Designing a nanobody against SpoVG

The target is the bacterial septation protein SpoVG.

Target sequence: MVNQNNGVEVLRLHRLSGESNLKAFCDVSFAGVFIVKGIKVVEGKNGLFVSMPSEKGKDGKWYNTAHPLTKEFRESLNEVVLQAYEEEK

Starting nanobody, numbered sequentially along the chain: QVQLVESGGGLVQAGGSLRLSCTASGRTSIIKRMAWFRQAPGKERDRVSAISWKDGRTWYHDSVKGRFTISRDNAKNTVYLQMNSLKPEDTAVYYCAAIYYGSGPKQGRTSYWGQGTQVTVSS

In silico complex, binder last:
Amino acid sequence: MVNQNNGVEVLRLHRLSGESNLKAFCDVSFAGVFIVKGIKVVEGKNGLFVSMPSEKGKDGKWYNTAHPLTKEFRESLNEVVLQAYEEEK
Amino acid sequence: QVQLVESGGGLVQAGGSLRLSCTASGRTSIIKRMAWFRQAPGKERDRVSAISWKDGRTWYHDSVKGRFTISRDNAKNTVYLQMNSLKPEDTAVYYCAAIYYGSGPKQGRTSYWGQGTQVTVSS
């Protein structure tokens, strides 16, 4: 393993200061060789959660452009991103 | 469901020390992080320190760095906050929190809280 978080690492986190429920953007590295940009930290009804990048389709609906394939990986991604958000200034 | 019990609060003179304990019970296998918060009268609850359950990585608010130390005992499902060089402004109710992260699309952080323990620092 290249790193101890199963290859999941936050490279950058940019906090937003507005009143919207969108709290931050971040860039996440996977296995040290792949980056997903535009991952979001969002304040939802039940607290903070991680939202995947999306694009608006021609039908006007939003579609994720990346997402975890397993529940275990989604949990790990949530942990790494939300921990970075909560502890960085 | 996770239950948390804090102990170790009390009255101490400025410059003194206290050690807080927080023991978790119930479904403790879901816990990813433990944290200490504090709330002084008339103020919002502030994060003081945190520790990752698995790798032991710590975090401290700037106001307590160098004075407070968080540690864990995984065998006892317990975290500690060693508070040294205490100041009157450290007076607060201290809360332990256990943190777990969900696996669903809109699931994120869930926090379980203790009842709190009072720390009073006199001059």

All structures and outcomes here come from a structural model, so they are plausible predictions that no measurement has checked.

The first mutant changes Y to L at position 101, in the binder's CDR3 loop, and predicted binding is weaker. Leucine stays hydrophobic but gives up the aromatic ring and hydroxyl. Neither this mutant nor the starting design can be placed reliably on the target, so no particular contact can be blamed.

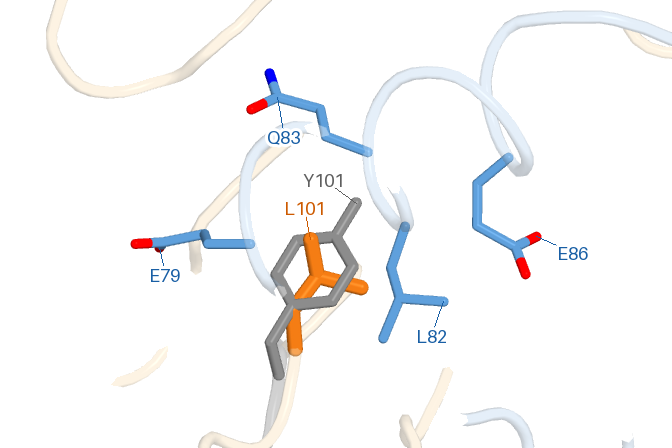
Y to L at position 101 near target E79, L82, Q83 and E86, with the old binder overlaid on the new pose, the old side chain gray, the new one orange and target residues blue. Here and below, any dashes link polar atoms that lie close in one sampled model; the text follows the consensus of the predictions, so the two can differ.

Changing K to V at position 32 in CDR1, together with G to N at position 102 in CDR3, is computed to be unfavorable. A positive charge and a flexible glycine disappear together, and with the pose still uncertain, either could matter.

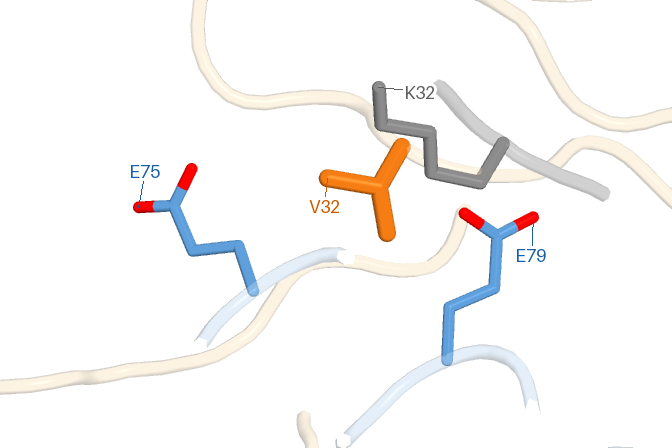
K to V at position 32, with target E75 and E79.

A to V at position 50, in CDR2, comes out behind the start in the prediction. Valine adds branched bulk close to the backbone, but there are no dependable contacts to explain the result.

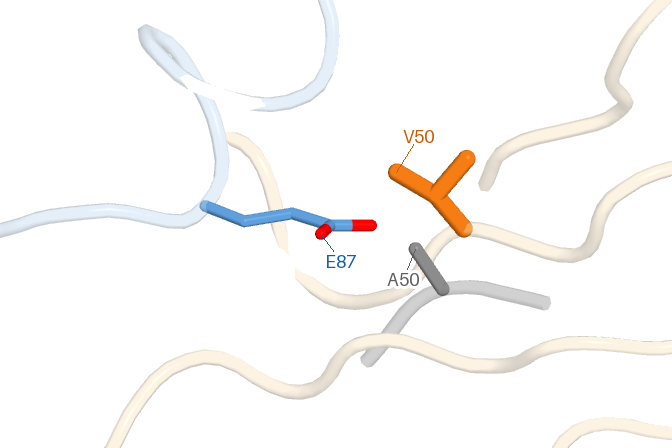
A to V at position 50, with target E87.

Pairing S to H at position 52 in CDR2 with G to R at position 102 is predicted to weaken binding. Both edits replace small residues with much larger ones, though crowding is only a guess without a settled pose.

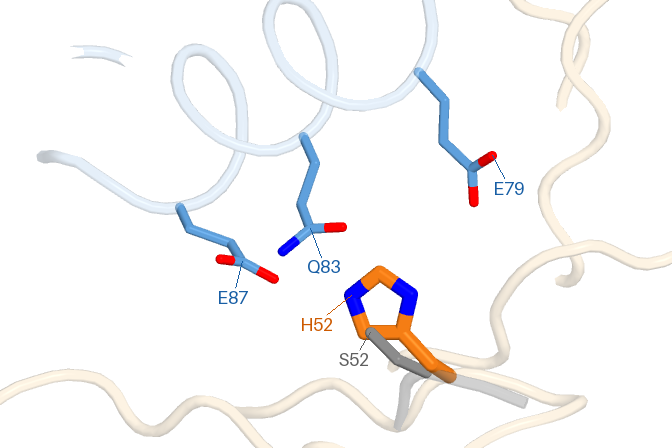
S to H at position 52, with target E79, Q83 and E87.

With G to S at position 102 and P to Q at position 105, predicted binding is weaker. Glycine permits unusual backbone angles and proline restricts them, so both edits could reshape CDR3. The binder's placement remains unresolved.

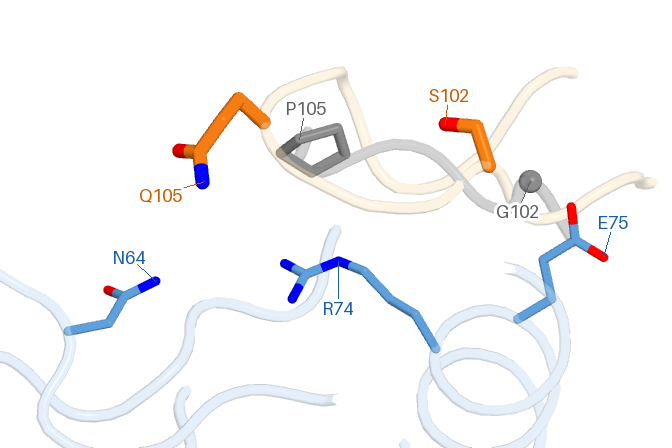
G to S at position 102 and P to Q at position 105, with target N64, R74 and E75.

R to I at position 109, in CDR3, is computed to be unfavorable. A long, positive side chain becomes a shorter hydrophobic one, again without a trustworthy pose to interpret.

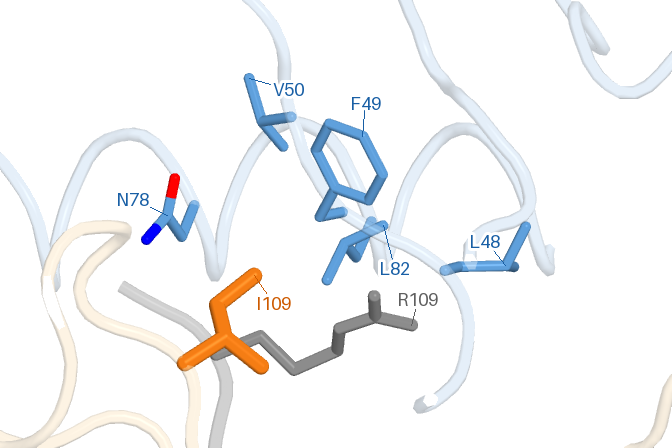
R to I at position 109 near target L48, F49, N78 and L82, with the old binder overlaid on the new pose.

Y to T at position 101 comes out behind in the prediction. Contacts remain uncertain, but both a hydrophobic and a small polar replacement now trail tyrosine, suggesting that its large ring is useful.

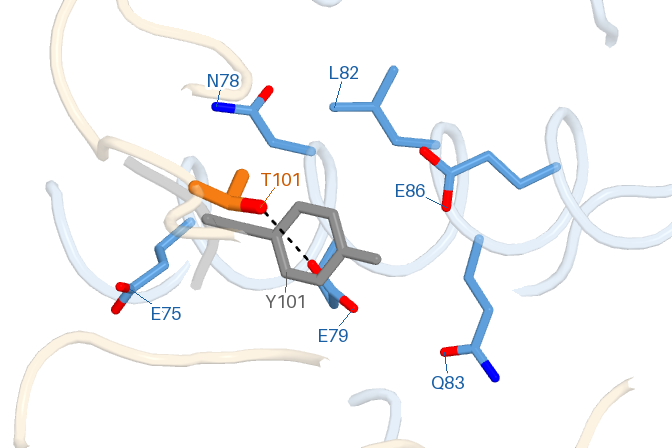
Y to T at position 101, with target N78, E79, L82, Q83 and E86.

R to N at position 109 is predicted to weaken binding, leaving the start as the running best. Asparagine, like isoleucine, lacks arginine's charge and reach. That may be the shared cause, although no reliable pose confirms it.

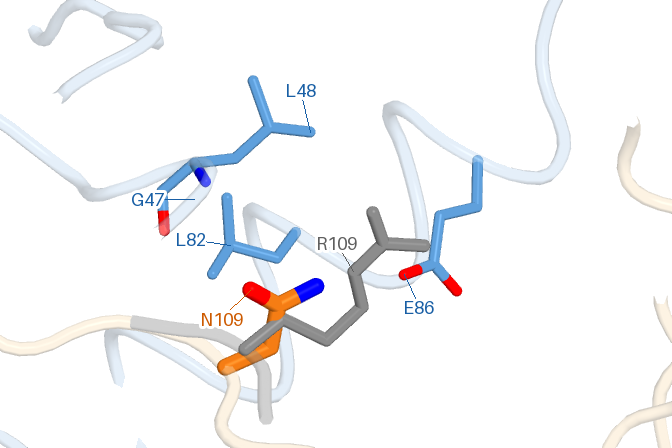
R to N at position 109, with target G47, L48, L82 and E86.

G to P at position 108, in CDR3, is predicted to strengthen binding, and this mutant becomes the running best. The binder now has a credible pose, with P108 resting against N46 and G47 in a target loop. Proline's ring restrains the backbone and offers a small nonpolar surface, so it may both hold CDR3 in shape and fit against that loop.

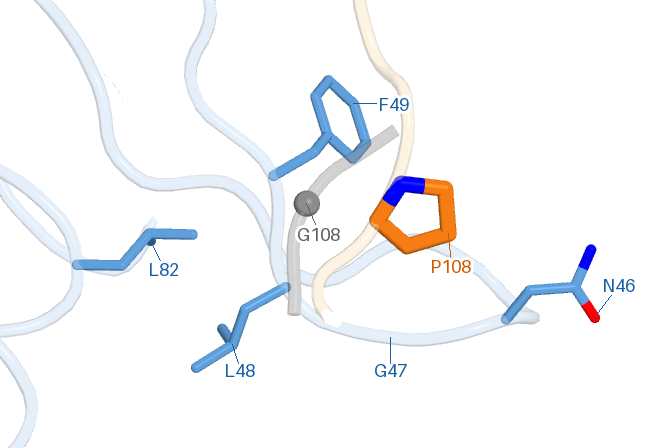
G to P at position 108, with target N46, G47, L48 and F49.

On this new background, S to G at position 103 with P to E at position 108 makes predicted binding much weaker. Before the edits, binder S103 lies against target K71 and E75, and binder P108 against target N46 and G47. Afterward the pose is uncertain again. Losing the proline is a likely cause, but the added glycine could also loosen the loop.

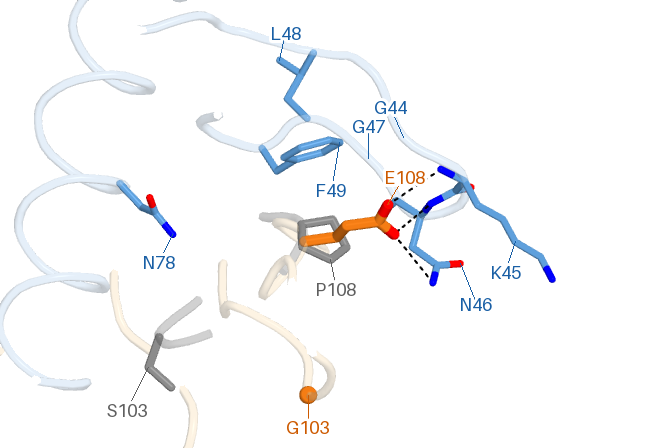
S to G at position 103 and P to E at position 108, with target G44 through F49 and N78.

S to K at position 103 with K to Y at position 106 comes out far behind in the prediction. In the running best, S103 meets target K71 and E75, while K106 leans on target F49. The mutant has no dependable pose. Lysine might be repelled by target K71, or tyrosine might fit poorly, but the edits cannot be separated.

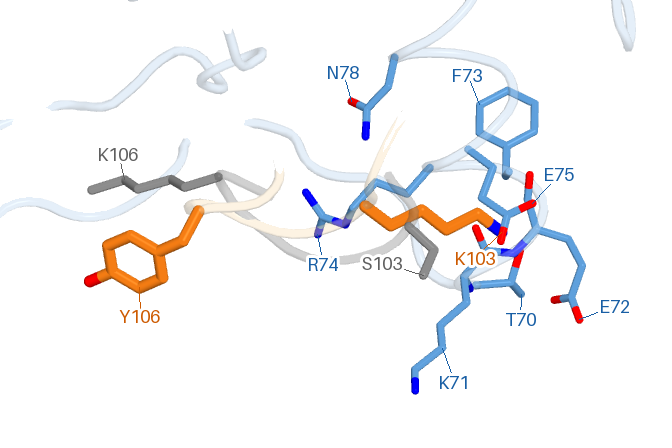
S to K at position 103 and K to Y at position 106, overlaid on the earlier design's pose, with target T70 through E75 and N78.

S to Y at position 111, in CDR3, is computed to be favorable and is carried forward. Serine has no consistent partner, whereas tyrosine forms a hydrogen bond with target E86, probably because its ring carries the hydroxyl farther out. Elsewhere, binder R109 gains contact with target L48, and binder S103 loses contact with target E75.

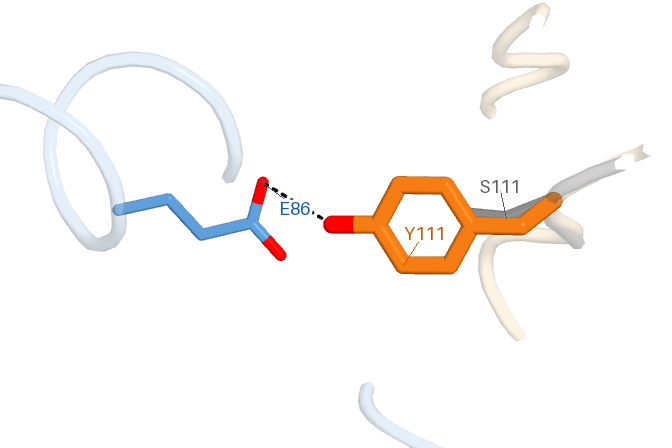
S to Y at position 111, with target E86.

Two CDR2 edits, A to F at position 50 and W to R at position 53, are together predicted to boost binding, and both are kept. Alanine only grazes target E87, while phenylalanine lies against both E86 and E87. A broad ring can cover the nonpolar stems of glutamates, perhaps at a distance the earlier valine cannot span. Position 53 makes no lasting contact in either form, though a positive charge may suit this acidic surface.

The surrounding contacts also rearrange. Binder R33 and R57 gain salt bridges to target E86 and E87, respectively. Framework residue R47 trades its packing and salt bridge with target E86 for a hydrogen bond to that residue's backbone, and binder W59 loses its bond to the backbone of target E87. Neither edit can take sole credit.

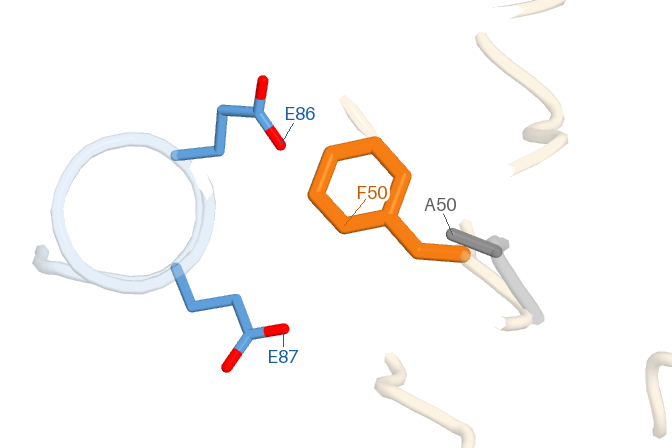
A to F at position 50, with target E86 and E87.

R to T at position 33, in CDR1, is predicted to diminish binding. Arginine touches target Q83 and forms salt bridges with E86 and E87, whereas threonine makes hydrogen bonds to target E79 and Q83. Binder F50 loses its packing against target E86, and binder Y101 its hydrogen bond there. New contacts, including a restored salt bridge from binder R47 to E86, apparently do not compensate.

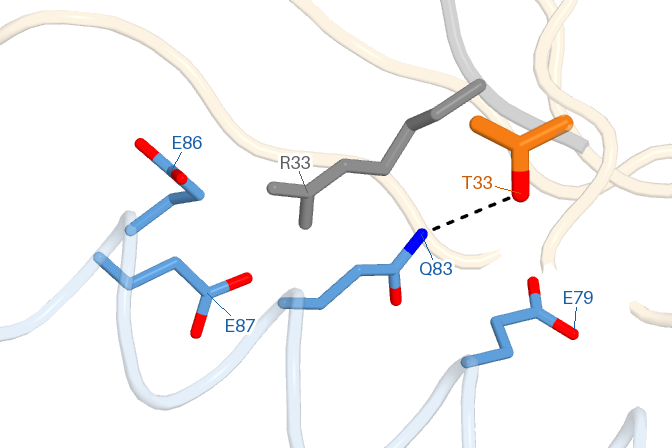
R to T at position 33, with target E79, Q83, E86 and E87.

Y to N at position 100 with Q to E at position 107, both in CDR3, comes out ahead in the prediction and becomes the running best. Y100 only brushes target E75, and N100 has no regular partner. Position 107 stays at the fringe of target L48 and F49, now also skimming N78. A salt bridge appears elsewhere, between binder D62 and target K89, but the edited residues' own contacts do not explain the gain.

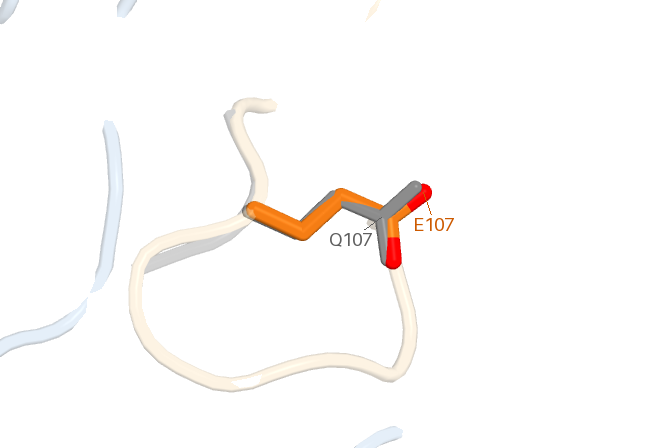
Q to E at position 107, with no target residue near enough to draw.

Combining K to Q at position 54 in CDR2 with Y to F at position 101 is computed to be strongly unfavorable. Position 54 loses only a glancing contact with target N5. Y101 lies along target helix residues N78, E79, L82, Q83 and E86, with a hydrogen bond to E86. F101 sits instead against target E75, N78, E79 and L82, making backbone hydrogen bonds with E75 and N78. Binder R33 also exchanges its salt bridges to target E86 and E87 for one to E79. Tyrosine's hydroxyl may keep the binder aligned along the helix, although the lost charge at position 54 could contribute.

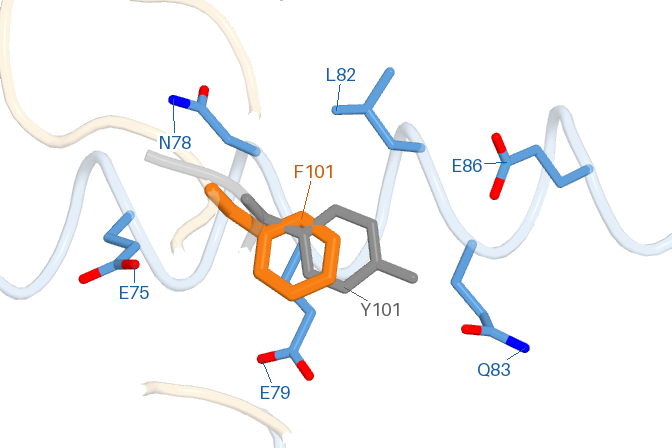
Y to F at position 101, with target E75, N78, E79, L82, Q83 and E86.

After R to K at position 33, predicted binding is much weaker. Lysine keeps the contact with target Q83 and the salt bridges to E86 and E87, so local contacts do not explain the large drop. Farther away, binder K32 loses its salt bridge to target E75 and binder R47 its hydrogen bond to the backbone of target E88, while binder P105 gains contact with target F49. Since threonine also falls behind, arginine's broad, flat charged group may set a geometry that neither replacement reproduces.

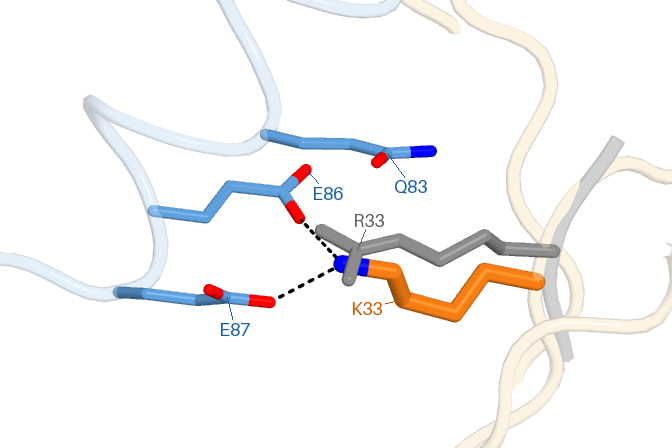
R to K at position 33, with target Q83, E86 and E87.

I to Y at position 99, in CDR3, is predicted to weaken binding greatly. Isoleucine hardly reaches target E86, yet replacing it leaves the binder without a reliable pose. It may support the loop's shape in a space that cannot accommodate tyrosine.

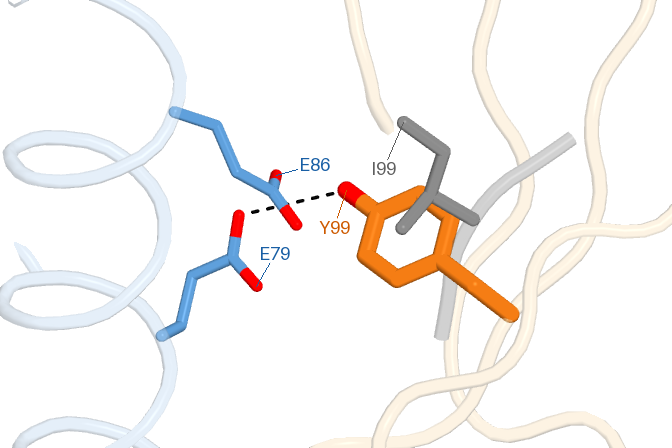
I to Y at position 99, with target E79 and E86.

Y to H at position 101 comes out far behind in the prediction. Histidine still touches target E79 and L82, but loses N78, Q83 and E86, including the hydrogen bond. Binder S103 also loses contact with target K71 and E75. Together with the leucine, threonine and phenylalanine mutants, this suggests that the site needs both a large ring and a hydroxyl at its tip.

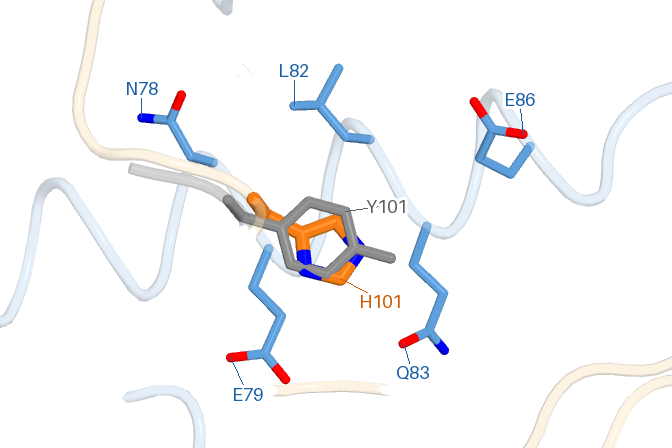
Y to H at position 101, with target N78, E79, L82, Q83 and E86.

The best design overall differs from the start by F50, R53, N100, E107, P108 and Y111. Its predicted binding is much stronger than the start's, although confidence in the modelled interface is only moderate.

Final sequence: QVQLVESGGGLVQAGGSLRLSCTASGRTSIIKRMAWFRQAPGKERDRVSFISRKDGRTWYHDSVKGRFTISRDNAKNTVYLQMNSLKPEDTAVYYCAAINYGSGPKEPRTYYWGQGTQVTVSS

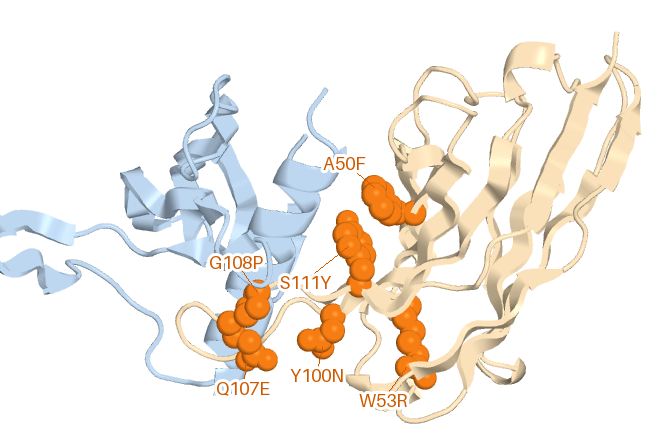
The whole final complex, with the target pale blue, the binder pale orange and side chains that differ from the start as orange spheres.

The predictions favor a binder that meets the target's acidic helix with positive side chains. Binder K32 pairs with target E75, R33 with E86 and E87, R57 with E87, and R109 with E86. At position 33 the preference is specifically for arginine. Aromatic residues complete this surface: binder Y101 spans the helix and bonds to target E86, Y111 can offer another hydroxyl to E86, although that bond is not among the final design's main contacts, and F50, introduced alongside R53, covers target E86 and E87. At the target's tail, binder R47 bonds to the backbone and binder D62 pairs with target K89.

The predictions also favor a well-shaped CDR3, with P108 against target N46 and G47, K106 on target F49, the backbone of R109 bonded to that of target L48, and small G102 and S103 beside the helix. They argue against replacing binder R33, Y101 or R109, and against valine at position 50 or tyrosine at position 99. Removing P108 or enlarging positions 102 and 103 also looks unfavorable, though those edits appear only in combination with others.